# A minibinder against a Geomicrobium ParB/Sulfiredoxin domain-containing protein

## The starting design

The starting design was a 63-residue minibinder against a ParB/Sulfiredoxin domain-containing protein from Geomicrobium. All structures and binding outcomes here were estimated by computation, and none was measured.

Target sequence: MQITDLNEWLYMDEVMRSFKKDDMYFCEFGITYIHPDDVIALSHRKVLRQQKLDRLKEAYKRRGEWYDDPADPIALLLLPDGRFGIRHGNHRIYLAKKQNITKVRALVDIFIPKSLIPIELQNHIQSCEQEIATLKRNMKNIDHLLKAQPLSNESLVIERKLLKTAYNKQVQKLNDRLLEEATKLQLIPIKL

Starting binder: MFFFFNLDLSPDEFLPLLRASIAYLEENGRDSDDVRDFLENYDPDDPNAVFFFFFFFGDELDD

Predicted starting complex, target first:
Amino acid sequence: MQITDLNEWLYMDEVMRSFKKDDMYFCEFGITYIHPDDVIALSHRKVLRQQKLDRLKEAYKRRGEWYDDPADPIALLLLPDGRFGIRHGNHRIYLAKKQNITKVRALVDIFIPKSLIPIELQNHIQSCEQEIATLKRNMKNIDHLLKAQPLSNESLVIERKLLKTAYNKQVQKLNDRLLEEATKLQLIPIKL
Amino acid sequence: MFFFFNLDLSPDEFLPLLRASIAYLEENGRDSDDVRDFLENYDPDDPNAVFFFFFFFGDELDD
Repeated sequence: MQITDLNEWLYMDEVMRSFKKDDMYFCEFGITYIHPDDVIALSHRKVLRQQKLDRLKEAYKRRGEWYDDPADPIALLLLPDGRFGIRHGNHRIYLAKKQNITKVRALVDIFIPKSLIPIELQNHIQSCEQEIATLKRNMKNIDHLLKAQPLSNESLVIERKLLKTAYNKQVQKLNDRLLEEATKLQLIPIKL
Repeated sequence: MFFFFNLDLSPDEFLPLLRASIAYLEENGRDSDDVRDFLENYDPDDPNAVFFFFFFFGDELDD
């Protein structure tokens, strides 16, 4: 039931052996279309299952075409050489390669080495990260209070919603700033 | 944005999380093989282990 023709694939734990999380900023490039041949690494030691591939084949055959599920996108990491590793969607990428599909919809993530970022910007990012952490902590505190109060508390629900909106806005603002910097540093291939 | 979590879990904190994740998947009739493989290969001296776990499995375990 396992697929054994993976000799040309890499694995993300091998590709990221020298990776140090604390030396990197993370940002999301977003949804884009990529060529499956640019994907070179399976997620951490993933074993592909023939039964899952057969179910995908039958689903696409019934539709008459390749289908990108908007609710469950393939998720990829951009690698330093401009190719991708898989975070989510191993069977779909494998099948797309076998079926000679030339474009698949994917959510692409990017890491940016902190050493490439000017210290003044790093200080700004740290301040943004601290604000985001505070918003997240405040939402967790409200969640605990709501669990301890089985009766509805409209005031806490409204405050939780306002915190979520502020959290999402700050996360997006930080992501946009990091993406701008990644573009300036030429870390994003033109094809994206 | 996943990476705003505190991922500085010690092995004493992380190993119970790994075992609970496996139990969660199995109690819900879901495939736990990849998480079991992760646990079997876990190196407590690897500073990236906690990060990799959430990077690869975080979305799957939120379900």

The binder's third helix laid F51, F52, F55 and F56 across a target surface that included M12, M16, F19, L77 and R87, and its D59 formed a salt bridge with that arginine. On the second helix, D33 and D34 paired with target R49 and K46. The N-terminal loop reached target E28, E129, I132 and N175.

Each variant was made from the current lead, the best design up to that point, and compared with it.

## The chain ends and the second helix

The first variant changed F to S at position 3, F to D at 4, D to Q at 31 and F to Y at 38. Put simply, it was predicted to stick far less tightly, and was dropped. Binder F4 had rested against target E129 and I132, and F38 against H44, while F3 and D31 only grazed the target. The variant could not be placed reliably, leaving the cause open.

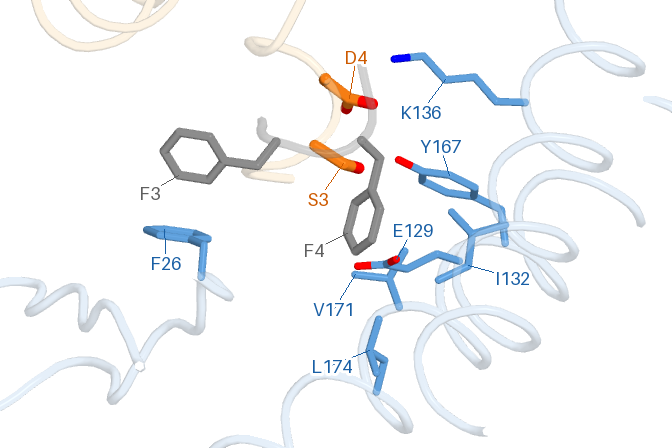
F to D at 4 and F to S at 3, laid onto the earlier pose near target F26, E129 and I132, with old side chains gray, new ones orange and target residues blue. Throughout, dashed lines are the polar contacts of just the one model drawn; the text counts only contacts that most of the models share.

Next came M to E at position 1 and E to R at 60 on the binder: predicted binding went up, making this the current lead. M1 had lain against target E28 and N175, whereas the glutamate formed a salt bridge with K136 and a hydrogen bond to Y167. Binder position 60, previously without a steady partner, now met target H88. Either end could have supplied the gain.

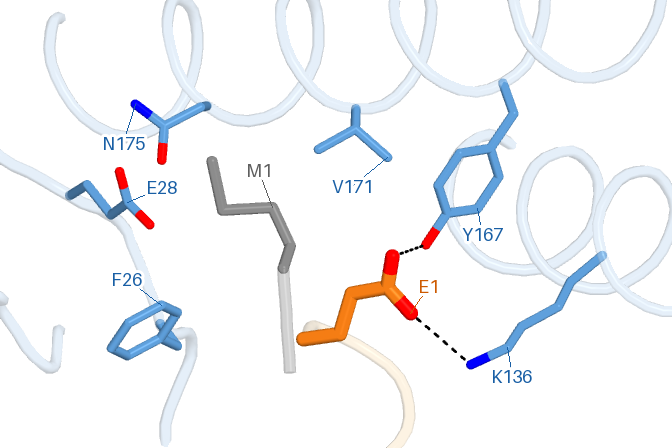
M to E at 1, with target E28, K136, Y167 and N175.

For N to D at position 48, the binding outlook was likely positive, and the variant became the current lead. The asparagine had hydrogen-bonded to the backbone of target F19. The aspartate formed salt bridges with target R17 and K21, which probably outweighed its closeness to the acidic D22. The pose also shifted, bringing binder F2 and F3 against target F26.

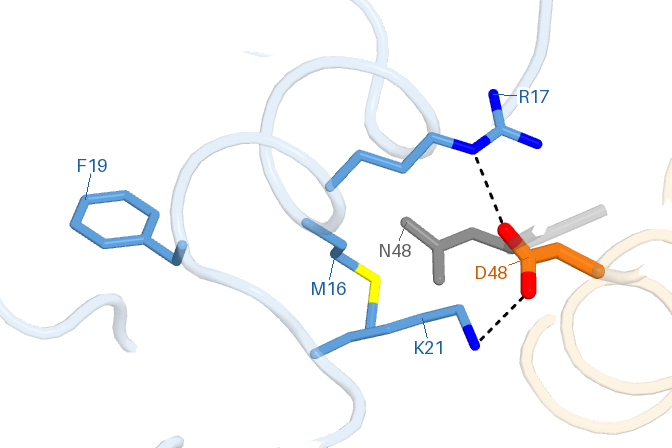
N to D at 48, with target R17, F19 and K21.

My read on D to S at position 34 with D to R at 37 was a probable large loss in predicted affinity, so the lead stood. Binder D34 had touched target H44, and D37 had paired with R49. No dependable pose emerged, but an arginine facing target K46 and R49 would plausibly be repelled.

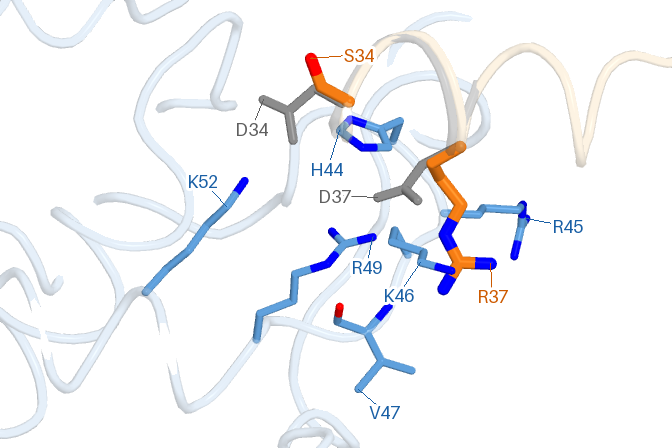
D to R at 37 and D to S at 34, laid onto the earlier pose near target H44, K46 and R49.

According to the prediction, the variant with D to N at position 33 and D to L at 59 bound worse than the current lead, and it was set aside. Binder D33 had bridged to target R49 and K52, and D59 to R87. The neutral replacements only brushed R49 and R87, suggesting that at least one of these charges mattered.

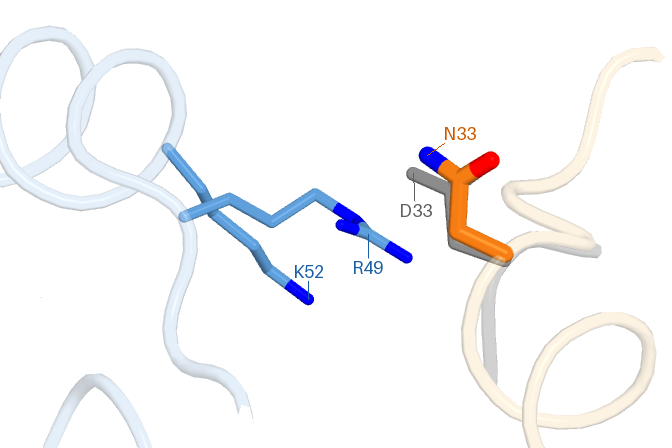
D to N at 33, with target R49 and K52.

## The third helix and its flanking loops

D to N at position 33 was then paired with F to L at 51. In short, the binder was expected to hold on far more weakly, and neither edit was kept. Besides removing the charge at 33, this shrank a side chain seated against target M16 and K21. The steeper fall hinted that the ring mattered, though there was no trustworthy pose and neither edit was tried alone.

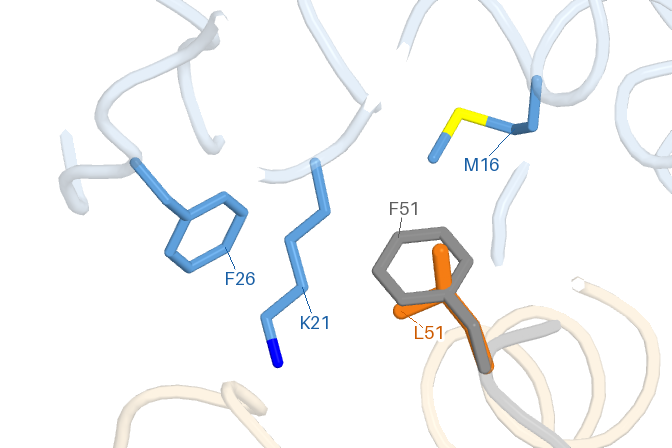
F to L at 51, with target M16, K21 and F26.

With D to Q at position 46 and F to Y at 55, predicted binding stayed about flat and the lead was unchanged. Binder Q46 kept a hydrogen bond to target R17 in place of a salt bridge. Y55 retained contact with target M12, M16 and R87, including the backbone hydrogen bond to R87, but lost F26 and L77. Both conservative swaps seemed tolerable.

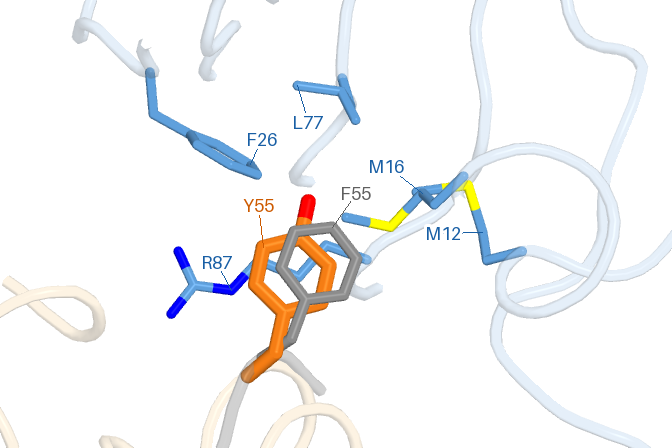
F to Y at 55, with target M12, M16, F26, L77 and R87.

The outlook for F to S at position 55 with F to Y at 56 was strongly negative in the prediction, and both were discarded. The two phenylalanines had shared target M12 and R87, with F56 also reaching S43 and H44. The variant's placement was uncertain, but serine would probably leave much of that greasy surface uncovered.

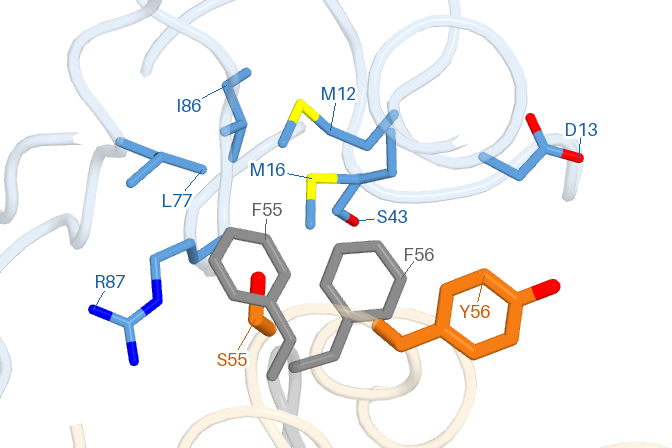
F to Y at 56 and F to S at 55, with target M12, M16, S43, L77 and R87.

Another variant changed F to Y at position 2, F to E at 3, D to A at 48 and F to N at 55. I read the prediction as a steep drop in affinity, and the lead remained. The edits altered both rings lying on target F26, removed the charge paired with R17 and K21, and put a small polar group over M12 and M16. Without a credible pose, these effects could not be separated.

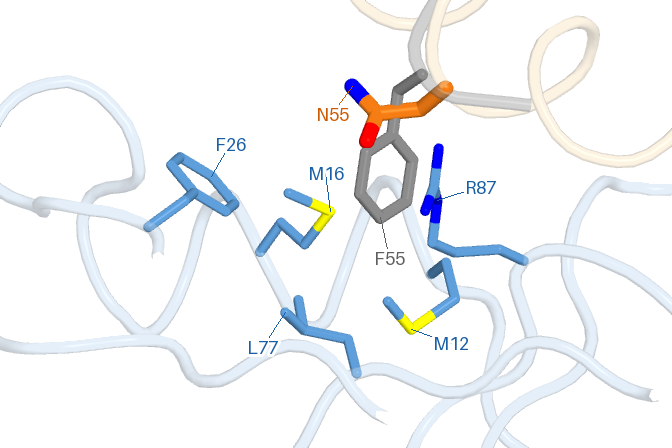
F to N at 55, laid onto the earlier pose near target M12, M16, L77 and R87.

The variant with D to Y at position 37, D to A at 46, F to M at 52 and R to L at 60 was computed to bind far worse, and was not retained. It removed the acids paired with target R49 and R17, the ring against M16, and the hydrogen bond to H88. It too found no reliable placement, so no single edit could be blamed.

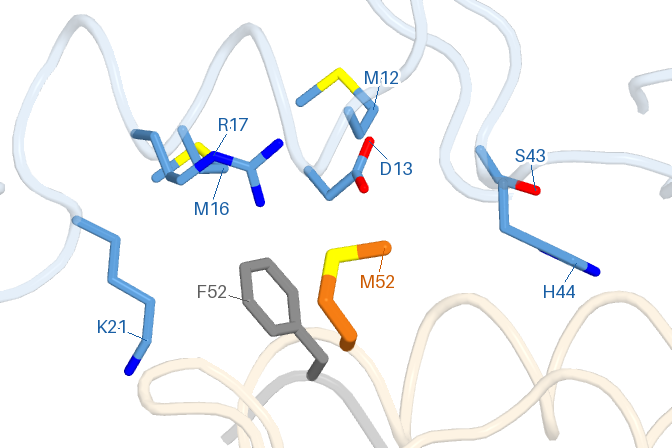
F to M at 52, with target D13, M16, R17 and K21.

Changing E to H at position 1, F to D at 2, F to L at 3 and D to Y at 46 was predicted to loosen binding greatly, so the lead held. Binder E1 had by then no steady partner, and histidine reached target E28 and R87. Binder D2 left target F26 for K136 and Y167, while L3 stayed on F26. Binder Y46 hydrogen-bonded to target D13, and both 46 and 48 lost their salt bridges to R17. Those losses may have outweighed the new polar contacts.

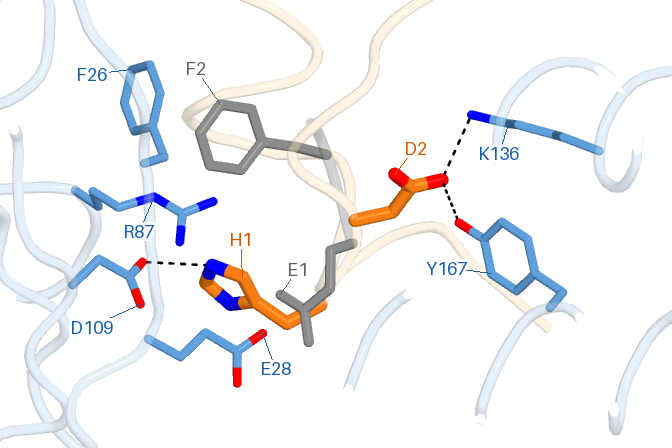
E to H at 1 and F to D at 2, with target F26, E28, R87, K136 and Y167.

## Position 37 on the second helix

D to Q at position 37, on its own, sent predicted binding down and was not adopted. The aspartate's salt bridge with target R49 gave way to glancing contacts with R45, K46 and V47, and binder D33 lost target K52. A negative charge here apparently helped hold the helix against this basic patch.

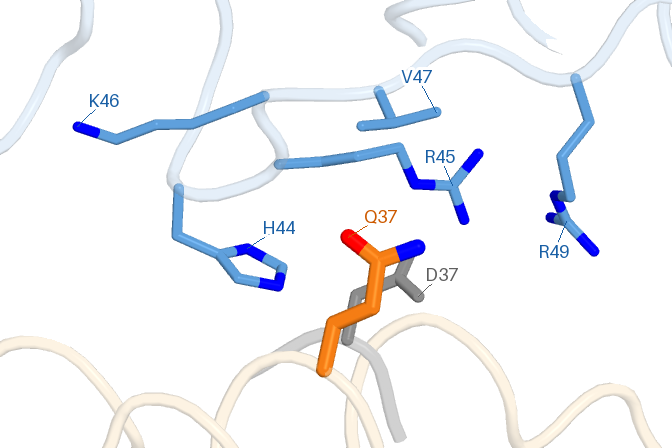
D to Q at 37, with target R45, K46, V47 and R49.

For D to M at position 37 with F to Y at 52, the computed binding outlook was sharply negative, and the lead stayed. Methionine still touched target K46, but both 37 and 33 lost their salt bridges to R49. Binder Y52 gained a hydrogen bond to the backbone of target D13, while D46 lost R17. The missing charge pairs were a plausible cause, although the tyrosine may have contributed.

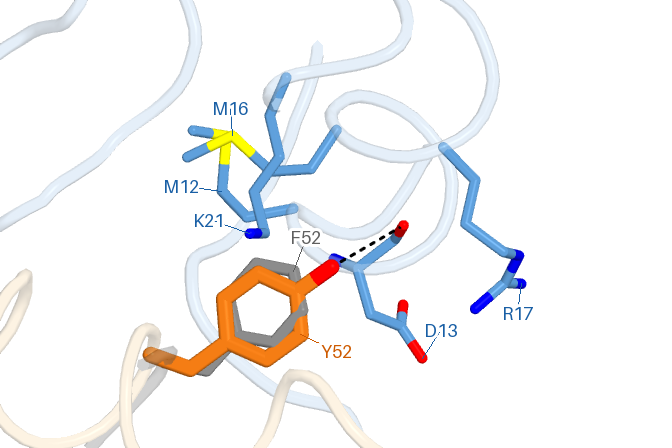
F to Y at 52, with target D13, M16, R17 and K21.

## The N-terminal loop and the third helix

The next variant changed F to W at position 3, F to D at 4, F to R at 5 and F to L at 52. My read was a probable gain in predicted affinity, and it became the current lead. Binder W3 spread beyond target F26 to C27, E28 and D109. D4 gave up target I132 but kept a backbone hydrogen bond to K136, which R5 only skimmed. Binder L52 lay against target M16 and R17. The broader tryptophan contact may have helped, but was not isolated. F to D at 4, also present in the first variant, was evidently acceptable in this setting.

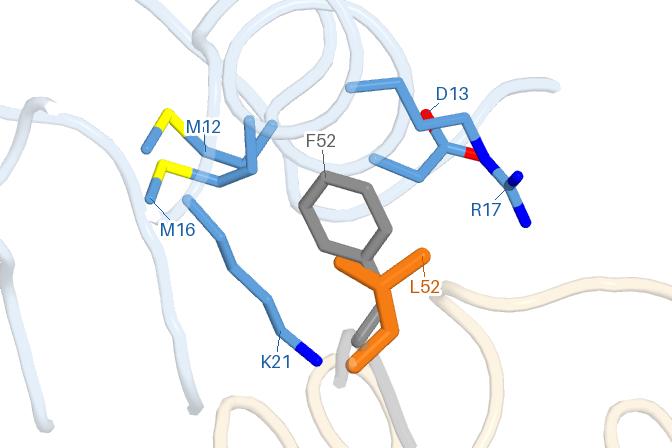
F to L at 52, with target D13, M16 and R17.

According to the prediction, E to G at position 1 with L to T at 7 bound better still, and this variant took over as the current lead. Binder E1 had come to sit near target E28, and L7 had grazed K21. Neither replacement made a steady contact, so relief of charge repulsion was a possible explanation.

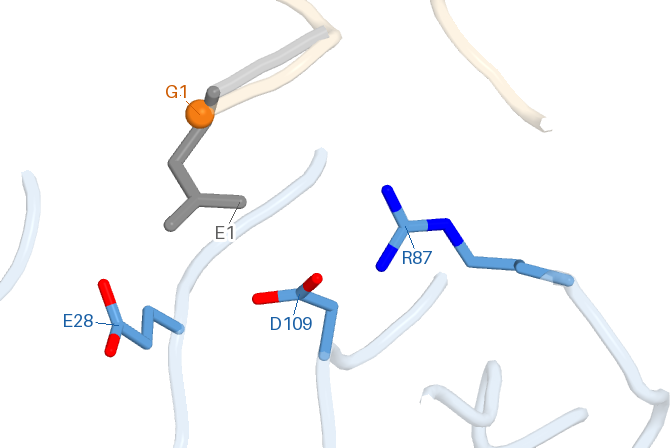
E to G at 1, with target E28, R87 and D109.

F to L at position 55 with D to E at 59 was expected, put simply, to stick far less tightly, and was left out. Binder L55 kept target M16 and R87 but lost M12 and L77. E59 preserved both the salt bridge with target R87 and the closeness to D109. Elsewhere, binder D33 lost target K52. The smaller side chain at 55 seemed the likelier cause, though it was not tried alone.

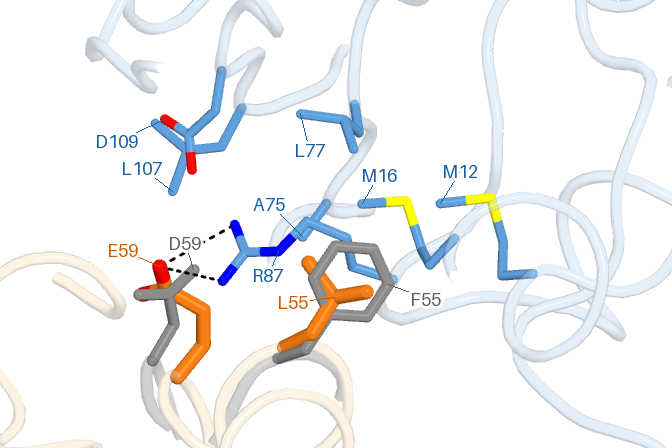
F to L at 55 and D to E at 59, with target M12, M16, L77, R87 and D109.

## The final design

The best design carried G1, W3, D4, R5, T7, D48, L52 and R60 as its changes from the start. It was predicted to bind far better than the starting design, with a confidently modelled interface.

Final binder: GFWDRNTDLSPDEFLPLLRASIAYLEENGRDSDDVRDFLENYDPDDPDAVFLFFFFFGDRLDD

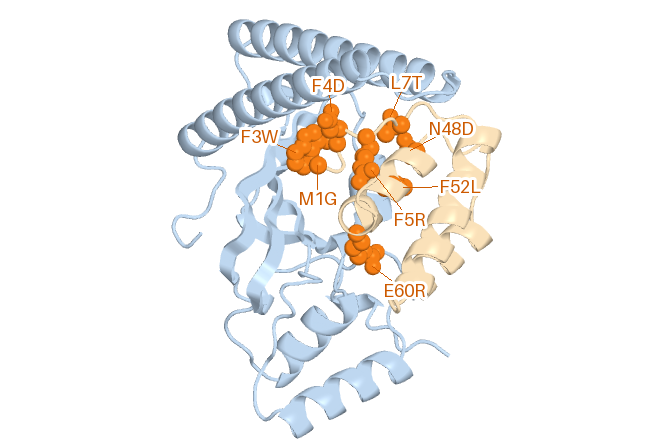
The final complex, with the target pale blue, the binder pale orange and side chains that differ from the start as orange spheres.

## What this target wants

The predictions favored a hydrophobic third helix, with F51, F55 and F56 covering the target surface around M12, M16, L77 and R87. Position 55 appeared to need an aromatic ring: tyrosine was tolerated, while every variant with serine, asparagine or leucine there fared far worse, always alongside other edits. Leucine served at binder position 52. In the N-terminal loop, F2 and W3 covered target F26 and D109, and D4 ended up paired with K136 and Y167.

Around that core, the predictions favored acids facing the target's basic residues. Single edits gave the clearest support, for binder D48 against target R17 and D37 against R49. Binder D33 with target K52, D59 with R87, and R60 with H88 had less direct support, and position 46 accepted glutamine. The changes to avoid were shrinking the rings at 51 and 55, neutralizing or reversing the charges at 33 and 37, and perhaps placing an acid beside target E28.